User: The target is a DUF2794 domain-containing protein from Brevundimonas, or one domain of it: MSMNPHETGPQIGPVFFDRRELDPILKVYGRMVAQGEWRDYAMAGHKDFAEFAVFRRTGDAPAYRIEKRPALQTRQGQWAVIGEGGQVLRRGRDLPQVLRVFDARRFQVVE

The starting nanobody, numbered sequentially along its chain, is: EVQLVESGGGLVQAGGSLRLSCVASGIGANTDGMAWYRQPPGNERDWVATIILKNIQYADSVKGRFTVSRDNAKNTLYLQMNSLEPEDTATYYCWDIFNDIWGQGTLVTVSS

Folding the sequences together gives this model.
Amino acid sequence: MSMNPHETGPQIGPVFFDRRELDPILKVYGRMVAQGEWRDYAMAGHKDFAEFAVFRRTGDAPAYRIEKRPALQTRQGQWAVIGEGGQVLRRGRDLPQVLRVFDARRFQVVE
Amino acid sequence: EVQLVESGGGLVQAGGSLRLSCVASGIGANTDGMAWYRQPPGNERDWVATIILKNIQYADSVKGRFTVSRDNAKNTLYLQMNSLEPEDTATYYCWDIFNDIWGQGTLVTVSS
């Protein structure tokens, strides 16, 4: 790892999505927008996790949150999709696999 | 190779304003995923702000006083710093998160 200031210790900065992580997320987002399901998104970084929230309408509560928790990568996995009620719909180590929860949207949308 | 050059640092009185620039150049340069960090004298580097795609986030200590913006035509990231305090004294760095490239920094000194 390079000598980046943000990597020198705990509590230095928030968790981020990098480009390789954002690309598959944005691909799903674009497809869902094209299908009329989602209209907007927001991102936030926190000390222990990052989130990508998607909205059915601007100003509403998030319909889903895609969450990155790096500390969980060696356990159940750092990636999760969280439903509107706060329920974990899928968790895993492989982001593309976790995102497949949206592939079944048309007939088995999870709550 | 992407290179980042910060500029705009200098000496300013408390309560004053200063605008920093970070110019990205080279093959593949863009400002899609960028951050500002600062290193106060004798201390560790601290996160200041992040701009990734349309999303902007600030550290609590600068929220409401600092504003990040970009000019995509110039591949330039800006940090507008208002209501400066002596505690803002630091070397300010821009970071290209996606390419993992840092600038050399620009010094900001805020006198009381």
């Amino acid at each position: 790892m390079s000598m980046n200031p943000h990597e020198t210790g705990p509590q230095i900065g928030p968790v981020f999505f990098d480009r390789r992580e954002l690309d598959p997320i944005l691909k799903v987002y674009g497809r869902m927008v094209a299908q009329g399901e989602w209209r907007d998104y927001a991102m936030a970084g926190h000390k222990d996790f990052a989130e990508f929230a998607v909205f059915r309408r601007t100003g509403d509560a998030p319909a889903y949150r895609i969450e990155k928790r790096p500390a969980l990568q060696t356990r159940q996995g750092q990636w999760a999709v969280i439903g509107e009620g706060g329920q974990v719909l899928r968790r895993g180590r492989d982001l593309p696999q976790v995102l497949r929860v949206f592939d079944a949207r048309r007939f088995q949308v999870v709550e | 190779e992407v290179q980042l050059v910060e500029s705009g640092g200098g000496l300013v009185q408390a309560g004053g304003s200063l605008r920093l620039s970070c110019v990205a150049s080279g093959i593949g340069a863009n400002t899609d995923g960028m951050a500002w960090y600062r290193q106060p004298p004798g201390n560790e580097r601290d996160w200041v702000a992040t701009i990734i795609l349309k999303n902007i986030q600030y550290a609590d200590s600068v929220k409401g006083r600092f504003t990040v913006s970009r000019d995509n035509a110039k591949n330039t990231l800006y940090l507008q710093m208002n209501s400066l305090e002596p505690e803002d004294t630091a070397t300010y760095y821009c970071w290209d998160i996606f390419n993992d490239i840092w600038g050399q920094g620009t010094l900001v000194t805020v006198s009381s």

Where do they meet?

Advisor: Nanobody CDR2 lies against target loop residue Phe16, helix residue Leu26 and the strand from Asp40 to Gly45. CDR3 reaches target Asp18, Arg19 and Leu22, while framework Trp47 rests on target Gly13 and Pro14. All structures and binding effects here are computed, and none is measured. Each mutant carries substitutions in the nanobody and is compared with the baseline, the best design so far.

User: What does Leu53Phe+Phe98Tyr do? Leu53, in CDR2, touches target Leu26; Phe98, in CDR3, touches target Asp18, Arg19 and Leu22.

Advisor: Predicted affinity decreases sharply. No reliable pose emerges, so the contacts cannot show which substitution is responsible.

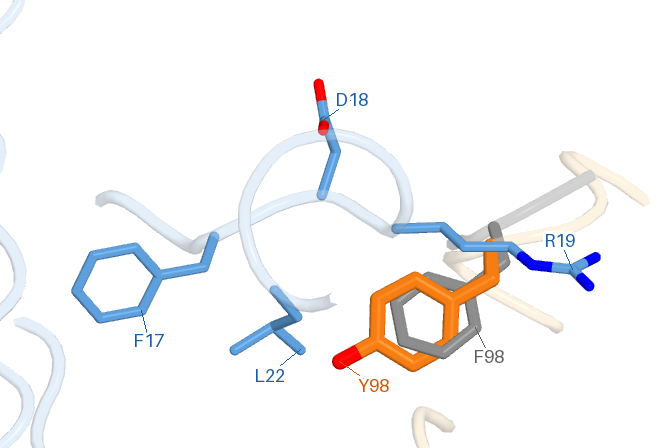
Phe98Tyr near target Asp18, Arg19 and Leu22, with the old side chain gray, the new one orange and target residues blue. Each close-up shows one of several predicted models, with close polar atoms joined by dashes; the discussion ignores those that don't recur across predictions.

User: And Asn99Asp+Asp100Asn in CDR3? Asn99 has no consistent partner, and Asp100 only grazes target Met1 and Asn4.

Advisor: Predicted binding is reduced. The pair shifts a negative charge by one position, but the pose is too uncertain to explain the loss.

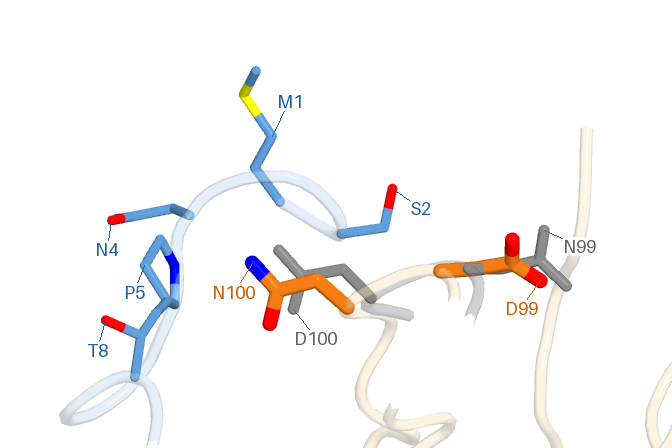
Asn99Asp and Asp100Asn beside target Met1, Asn4 and Pro5.

User: What about Thr50Ser+Asn55Arg+Trp95Phe? In CDR2, Thr50 touches target Phe16, and Asn55 contacts target Met43 and hydrogen-bonds to its backbone. Trp95, in CDR3, meets target His6 and Phe16.

Advisor: Predicted affinity falls steeply, with no dependable pose. Serine lacks threonine's methyl group and arginine adds a long, charged side chain, but their effects cannot be separated.

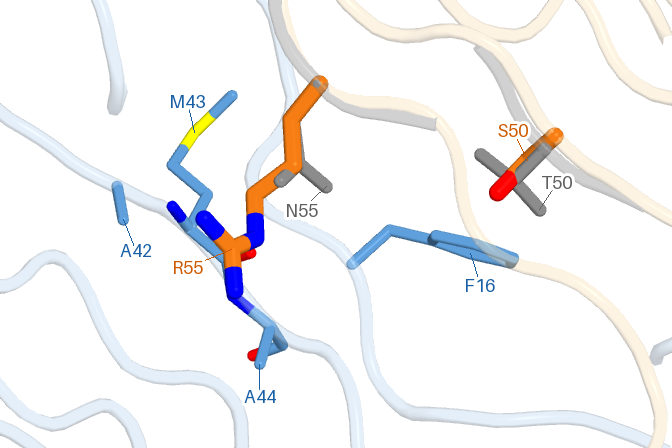
Asn55Arg and Thr50Ser, overlaid on the baseline pose, near target Phe16 and Met43.

User: How does Asn55Phe+Trp95Phe+Phe98Leu fare? The old residues touch target Met43, His6 and Phe16, and Asp18, Arg19 and Leu22, respectively.

Advisor: Predicted affinity increases, making this the baseline. The pose shifts: Phe55 lies across target Tyr41, Ala42 and Met43, Leu98 keeps target Asp18 and Arg19, and Phe95 has no lasting contact. Framework Tyr37 gains a hydrogen bond to the target's Ile12 backbone, while Lys54 loses its bond to target Tyr41 and Ile52 leaves target Phe16. Broader nonpolar cover of the strand may help, though no substitution earns the credit alone.

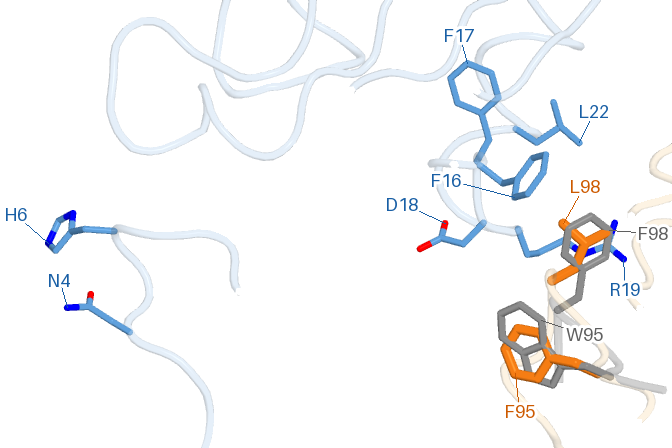
Phe98Leu and Trp95Phe near target His6, Phe16, Asp18 and Arg19.

User: What happens with Leu53Val+Gln57Leu+Leu98Asn? Leu53 now touches target Leu22, Leu26 and Tyr41, and Leu98 touches target Asp18 and Arg19. Gln57, in CDR2, meets target Phe16 and Ala44 and hydrogen-bonds to the Gly45 backbone.

Advisor: Predicted binding is greatly reduced, and the nanobody's placement is unresolved. Valine's shorter reach, the loss of glutamine's hydrogen-bonding amide or a polar residue at 98 could each contribute.

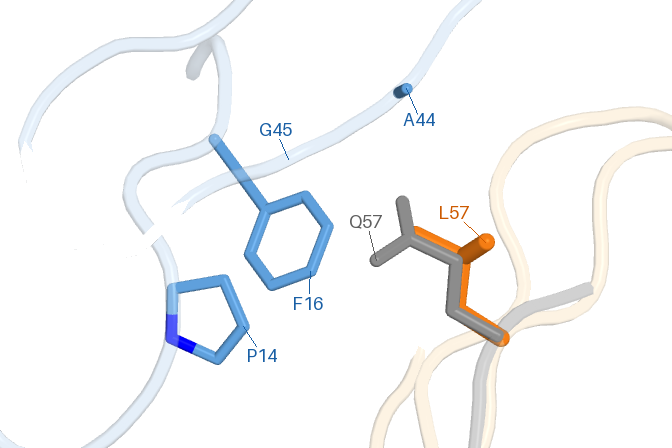
Gln57Leu, overlaid on the baseline pose, beside target Phe16, Ala44 and Gly45.

User: And Phe55Asp alone? Phe55 covers target Tyr41, Ala42 and Met43.

Advisor: Predicted affinity decreases. Asp55 touches only target Met43, hydrogen-bonding to its backbone, and Lys54 regains its bond to the target's Tyr41 backbone. Those bonds apparently do not repay the lost packing and the cost of putting a charge against a nonpolar surface.

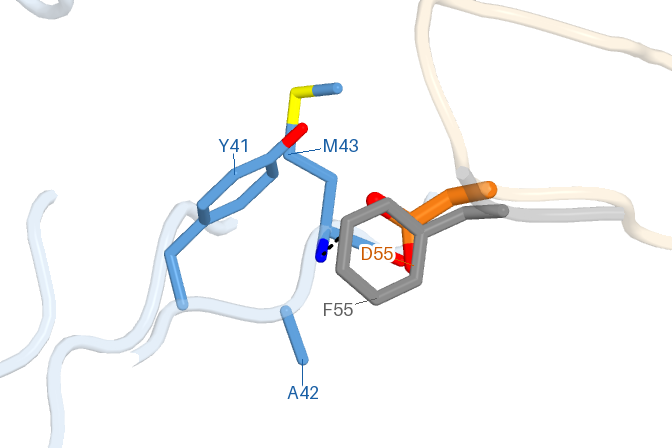
Phe55Asp against target Tyr41, Ala42 and Met43.

User: What of Thr50Ile+Leu98Ile? Thr50 rests on target Phe16, and Leu98 on target Asp18 and Arg19.

Advisor: The result is a large drop in predicted affinity, without a trustworthy pose. Both replacements are nonpolar, so shape or the loss of threonine's hydroxyl may matter.

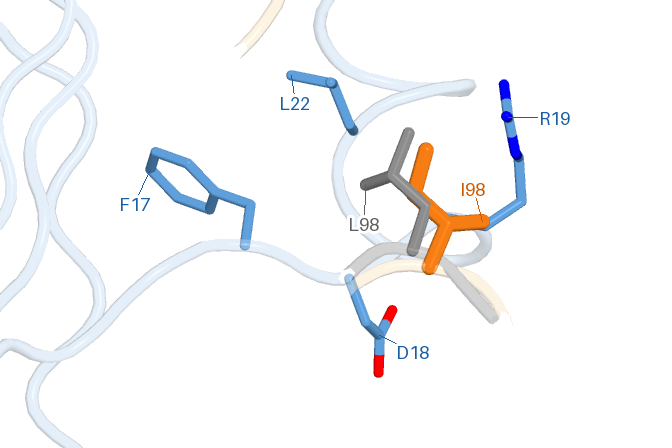
Leu98Ile, overlaid on the baseline pose, near target Asp18 and Arg19.

User: How about Asp32Glu+Ile52Leu+Leu53Glu? Asp32, in CDR1, has no regular partner. Ile52, in CDR2, touches target Leu22 and Met43, and Leu53 touches target Leu22, Leu26 and Tyr41.

Advisor: Predicted binding is much reduced, and no clear pose forms. A glutamate facing the target's leucines is a plausible cause, though it is not tested alone.

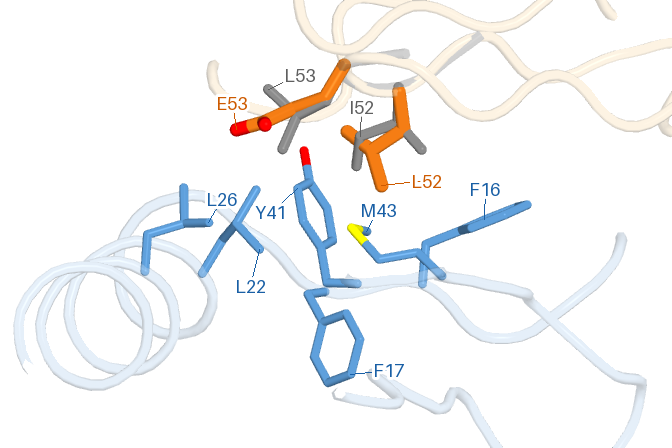
Leu53Glu and Ile52Leu, overlaid on the baseline pose, near target Leu22, Leu26 and Met43.

User: And Asn30Ser+Thr50Ser+Leu98Pro? Asn30, in CDR1, brushes target Arg19; Thr50 meets target Phe16, and Leu98 meets target Asp18 and Arg19.

Advisor: Predicted affinity decreases markedly, leaving no credible pose to inspect. Proline removes a backbone NH and may distort CDR3, but the serines could also be responsible.

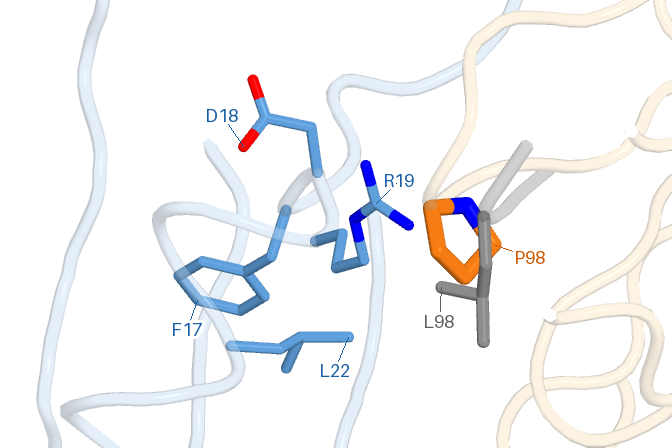
Leu98Pro beside target Asp18, Arg19 and Leu22.

User: What does Leu53Phe+Phe55Met do? Leu53 contacts target Leu22, Leu26 and Tyr41; Phe55 contacts target Tyr41, Ala42 and Met43.

Advisor: Predicted binding is improved, and this mutant becomes the baseline. Phe53 sits on target Leu22 and Leu26, and Met55 on target Phe16 and Met43. Trp47 and Ile52 also reach target Phe16, and Lys54 bonds to the target's Tyr41 backbone again. Fuller hydrophobic packing probably helps. Leu53Phe is evidently tolerated here, so its earlier loss may reflect Tyr98 or the different baseline.

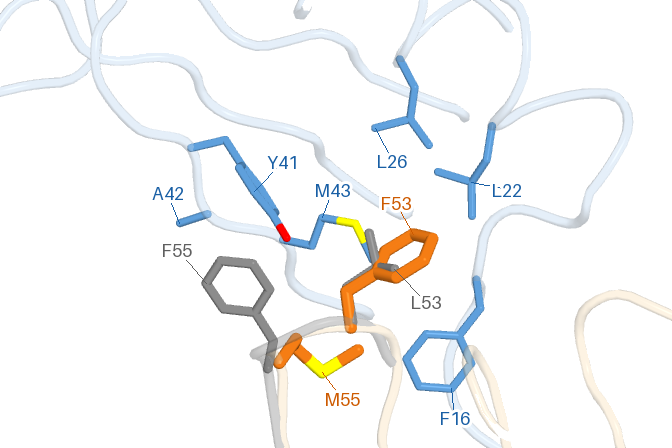
Leu53Phe and Phe55Met among target Phe16, Leu22, Leu26 and Met43.

User: What about Leu98Val+Asn99Arg+Asp100Arg? Leu98 touches target Asp18 and Arg19, Asn99 skims target Arg19, and Asp100 hydrogen-bonds to target His6.

Advisor: Predicted affinity drops heavily, and the pose is undetermined. The added arginines may repel target Arg19, although the shorter valine is another candidate.

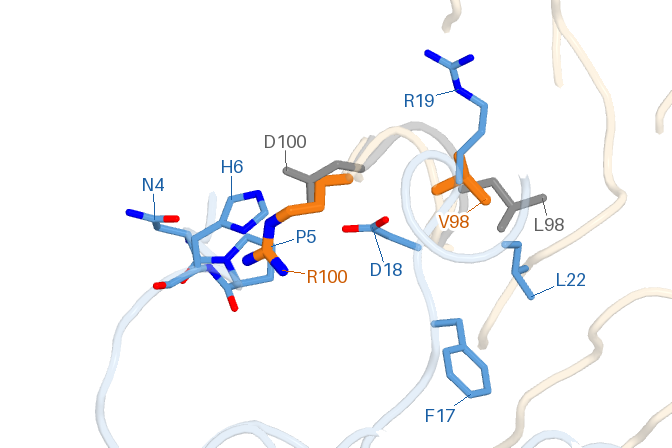
Asp100Arg and Leu98Val, overlaid on the baseline pose, near target His6, Asp18 and Arg19.

User: And Asn99Asp by itself? Asn99 makes only glancing contact with target Arg19.

Advisor: Predicted affinity increases, so Asp99 joins the baseline. It lies against target Arg19 and forms a salt bridge with it. That arginine also gains a salt bridge from Asp32 and a hydrogen bond from Asn30. The new negative charge likely helps hold it between CDR1 and CDR3.

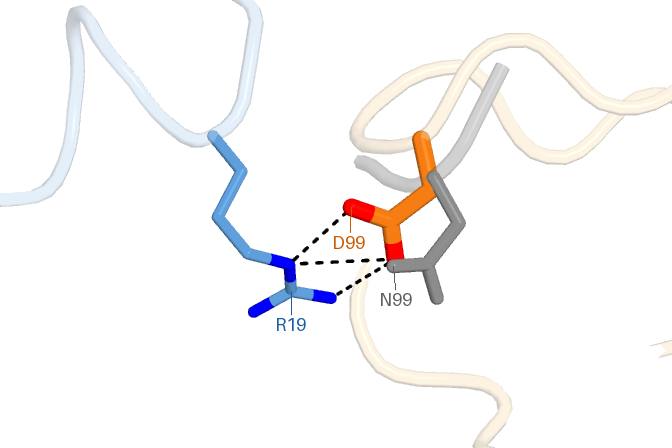
Asn99Asp beside target Arg19.

User: How does Ile52Gln fare? Ile52 sits against target Phe16 and Met43.

Advisor: Predicted binding is strongly reduced. Gln52 keeps target Met43 but loses Phe16. Despite new contacts with target Ala42 and Ala44, Phe53 leaves target Leu26, and Asn30 and Asp32 release target Arg19. A polar amide probably suits this hydrophobic center poorly and unsettles its surroundings.

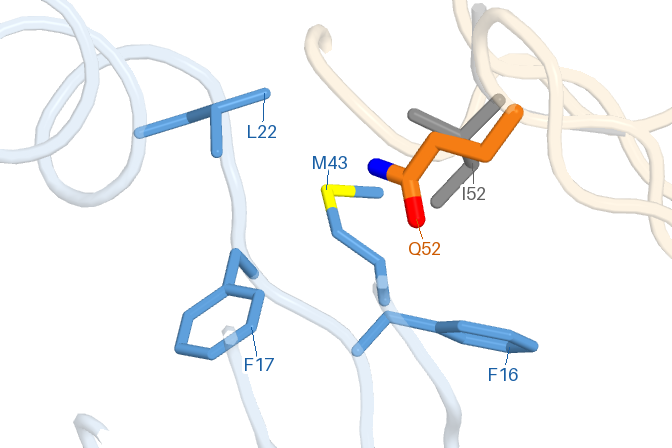
Ile52Gln near target Phe16, Leu22 and Met43.

User: And Asp100Asn alone? Asp100 has no persistent target contact in this baseline.

Advisor: Predicted binding is essentially unchanged, and the baseline stays. Asn100 finds no partner either, so this charge seems dispensable. Neither half of Asn99Asp+Asp100Asn is harmful singly in these later designs, which leaves the pair's earlier loss unexplained.

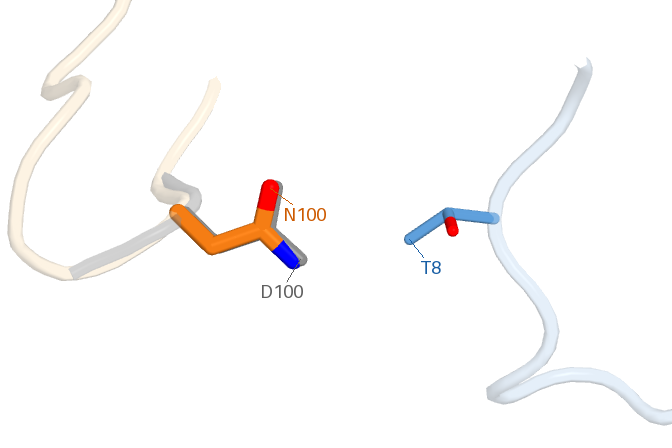
Asp100Asn near target Thr8.

User: What happens with Asp32Pro? Asp32 forms a salt bridge with target Arg19.

Advisor: There is a large decrease in predicted affinity. Pro32 hardly reaches target Arg19, Asn30 loses its hydrogen bond there, and Ile52 and Met55 come off target Phe16. Besides removing the charge, proline may reshape CDR1 and disturb nearby packing.

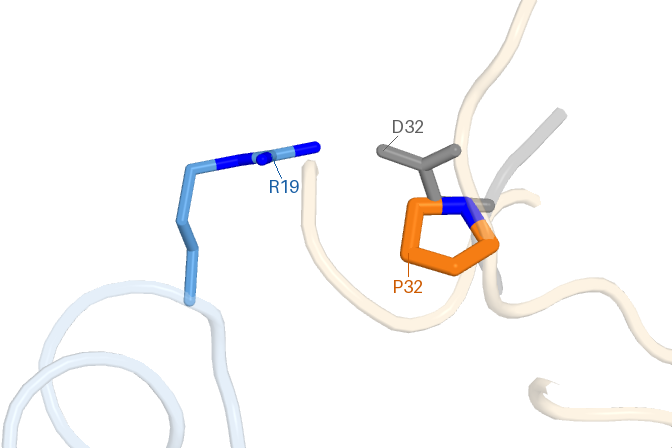
Asp32Pro beside target Arg19.

User: What about Met55Phe+Asp100Asn? Met55 touches target Phe16 and Met43, while Asp100 has no stable partner.

Advisor: Predicted binding is about the same, so the baseline stands. Phe55 covers target Tyr41, Ala42 and Met43, Phe53 gains target Met43, and Asn100 stays free. The new packing may offset the loss of Asp32's salt bridge, Ile52's contact with target Phe16 and Lys54's bond to target Tyr41. Either large nonpolar residue seems to serve at 55, hinting that Phe53 drives the gain from Leu53Phe+Phe55Met.

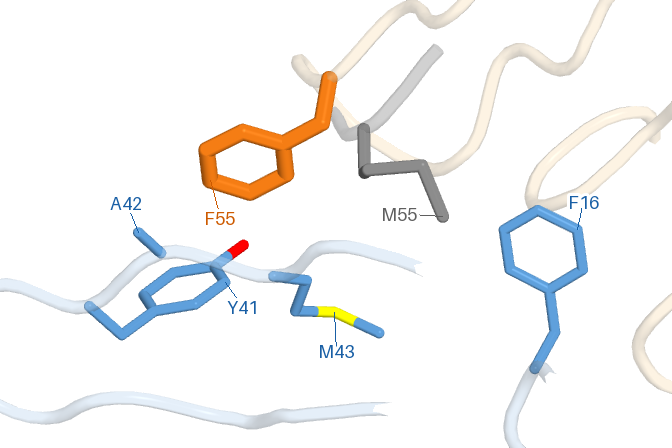
Met55Phe against target Phe16, Tyr41, Ala42 and Met43.

User: Which design is best overall?

Advisor: The one carrying Leu53Phe+Asn55Met+Trp95Phe+Phe98Leu+Asn99Asp, whose interface is confidently modelled and whose predicted affinity is far above the start's: EVQLVESGGGLVQAGGSLRLSCVASGIGANTDGMAWYRQPPGNERDWVATIIFKMIQYADSVKGRFTVSRDNAKNTLYLQMNSLEPEDTATYYCFDILDDIWGQGTLVTVSS

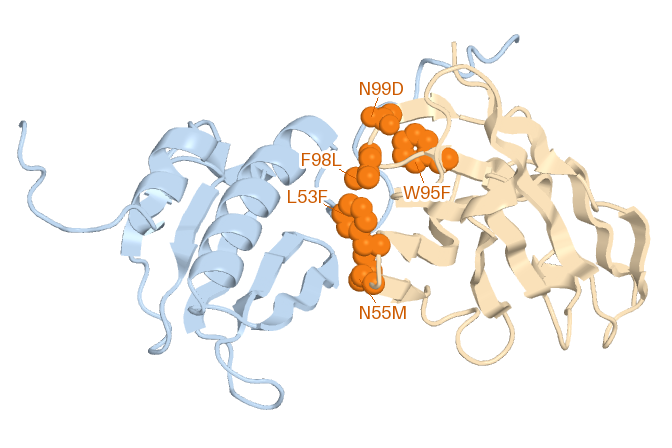
The final complex, with the target pale blue, the nanobody pale orange and side chains differing from the start as orange spheres.

User: What does this target want from a binder?

Advisor: The predictions favor a hydrophobic center with polar anchors around it. Nanobody Trp47, Thr50, Ile52 and Ile97 gather around target Phe16, Phe53 covers target Leu22 and Leu26, and methionine or phenylalanine at 55 covers target Met43. Target Arg19 favors acidic partners at 99 and probably 32, supported by Asn30 and Leu98.

Along the target strand, Lys54 pairs with Asp40 and Gln57 bonds to the Gly45 backbone, while nanobody Tyr37 holds target Ile12. None of these anchors is tested singly. Position 100 accepts aspartate or asparagine.

The predictions argue against glutamine at 52, aspartate at 55 and proline at 32. They also caution against a charge at 53, arginines near target Arg19, and replacing Thr50 or Leu98, though that evidence comes only from combined substitutions.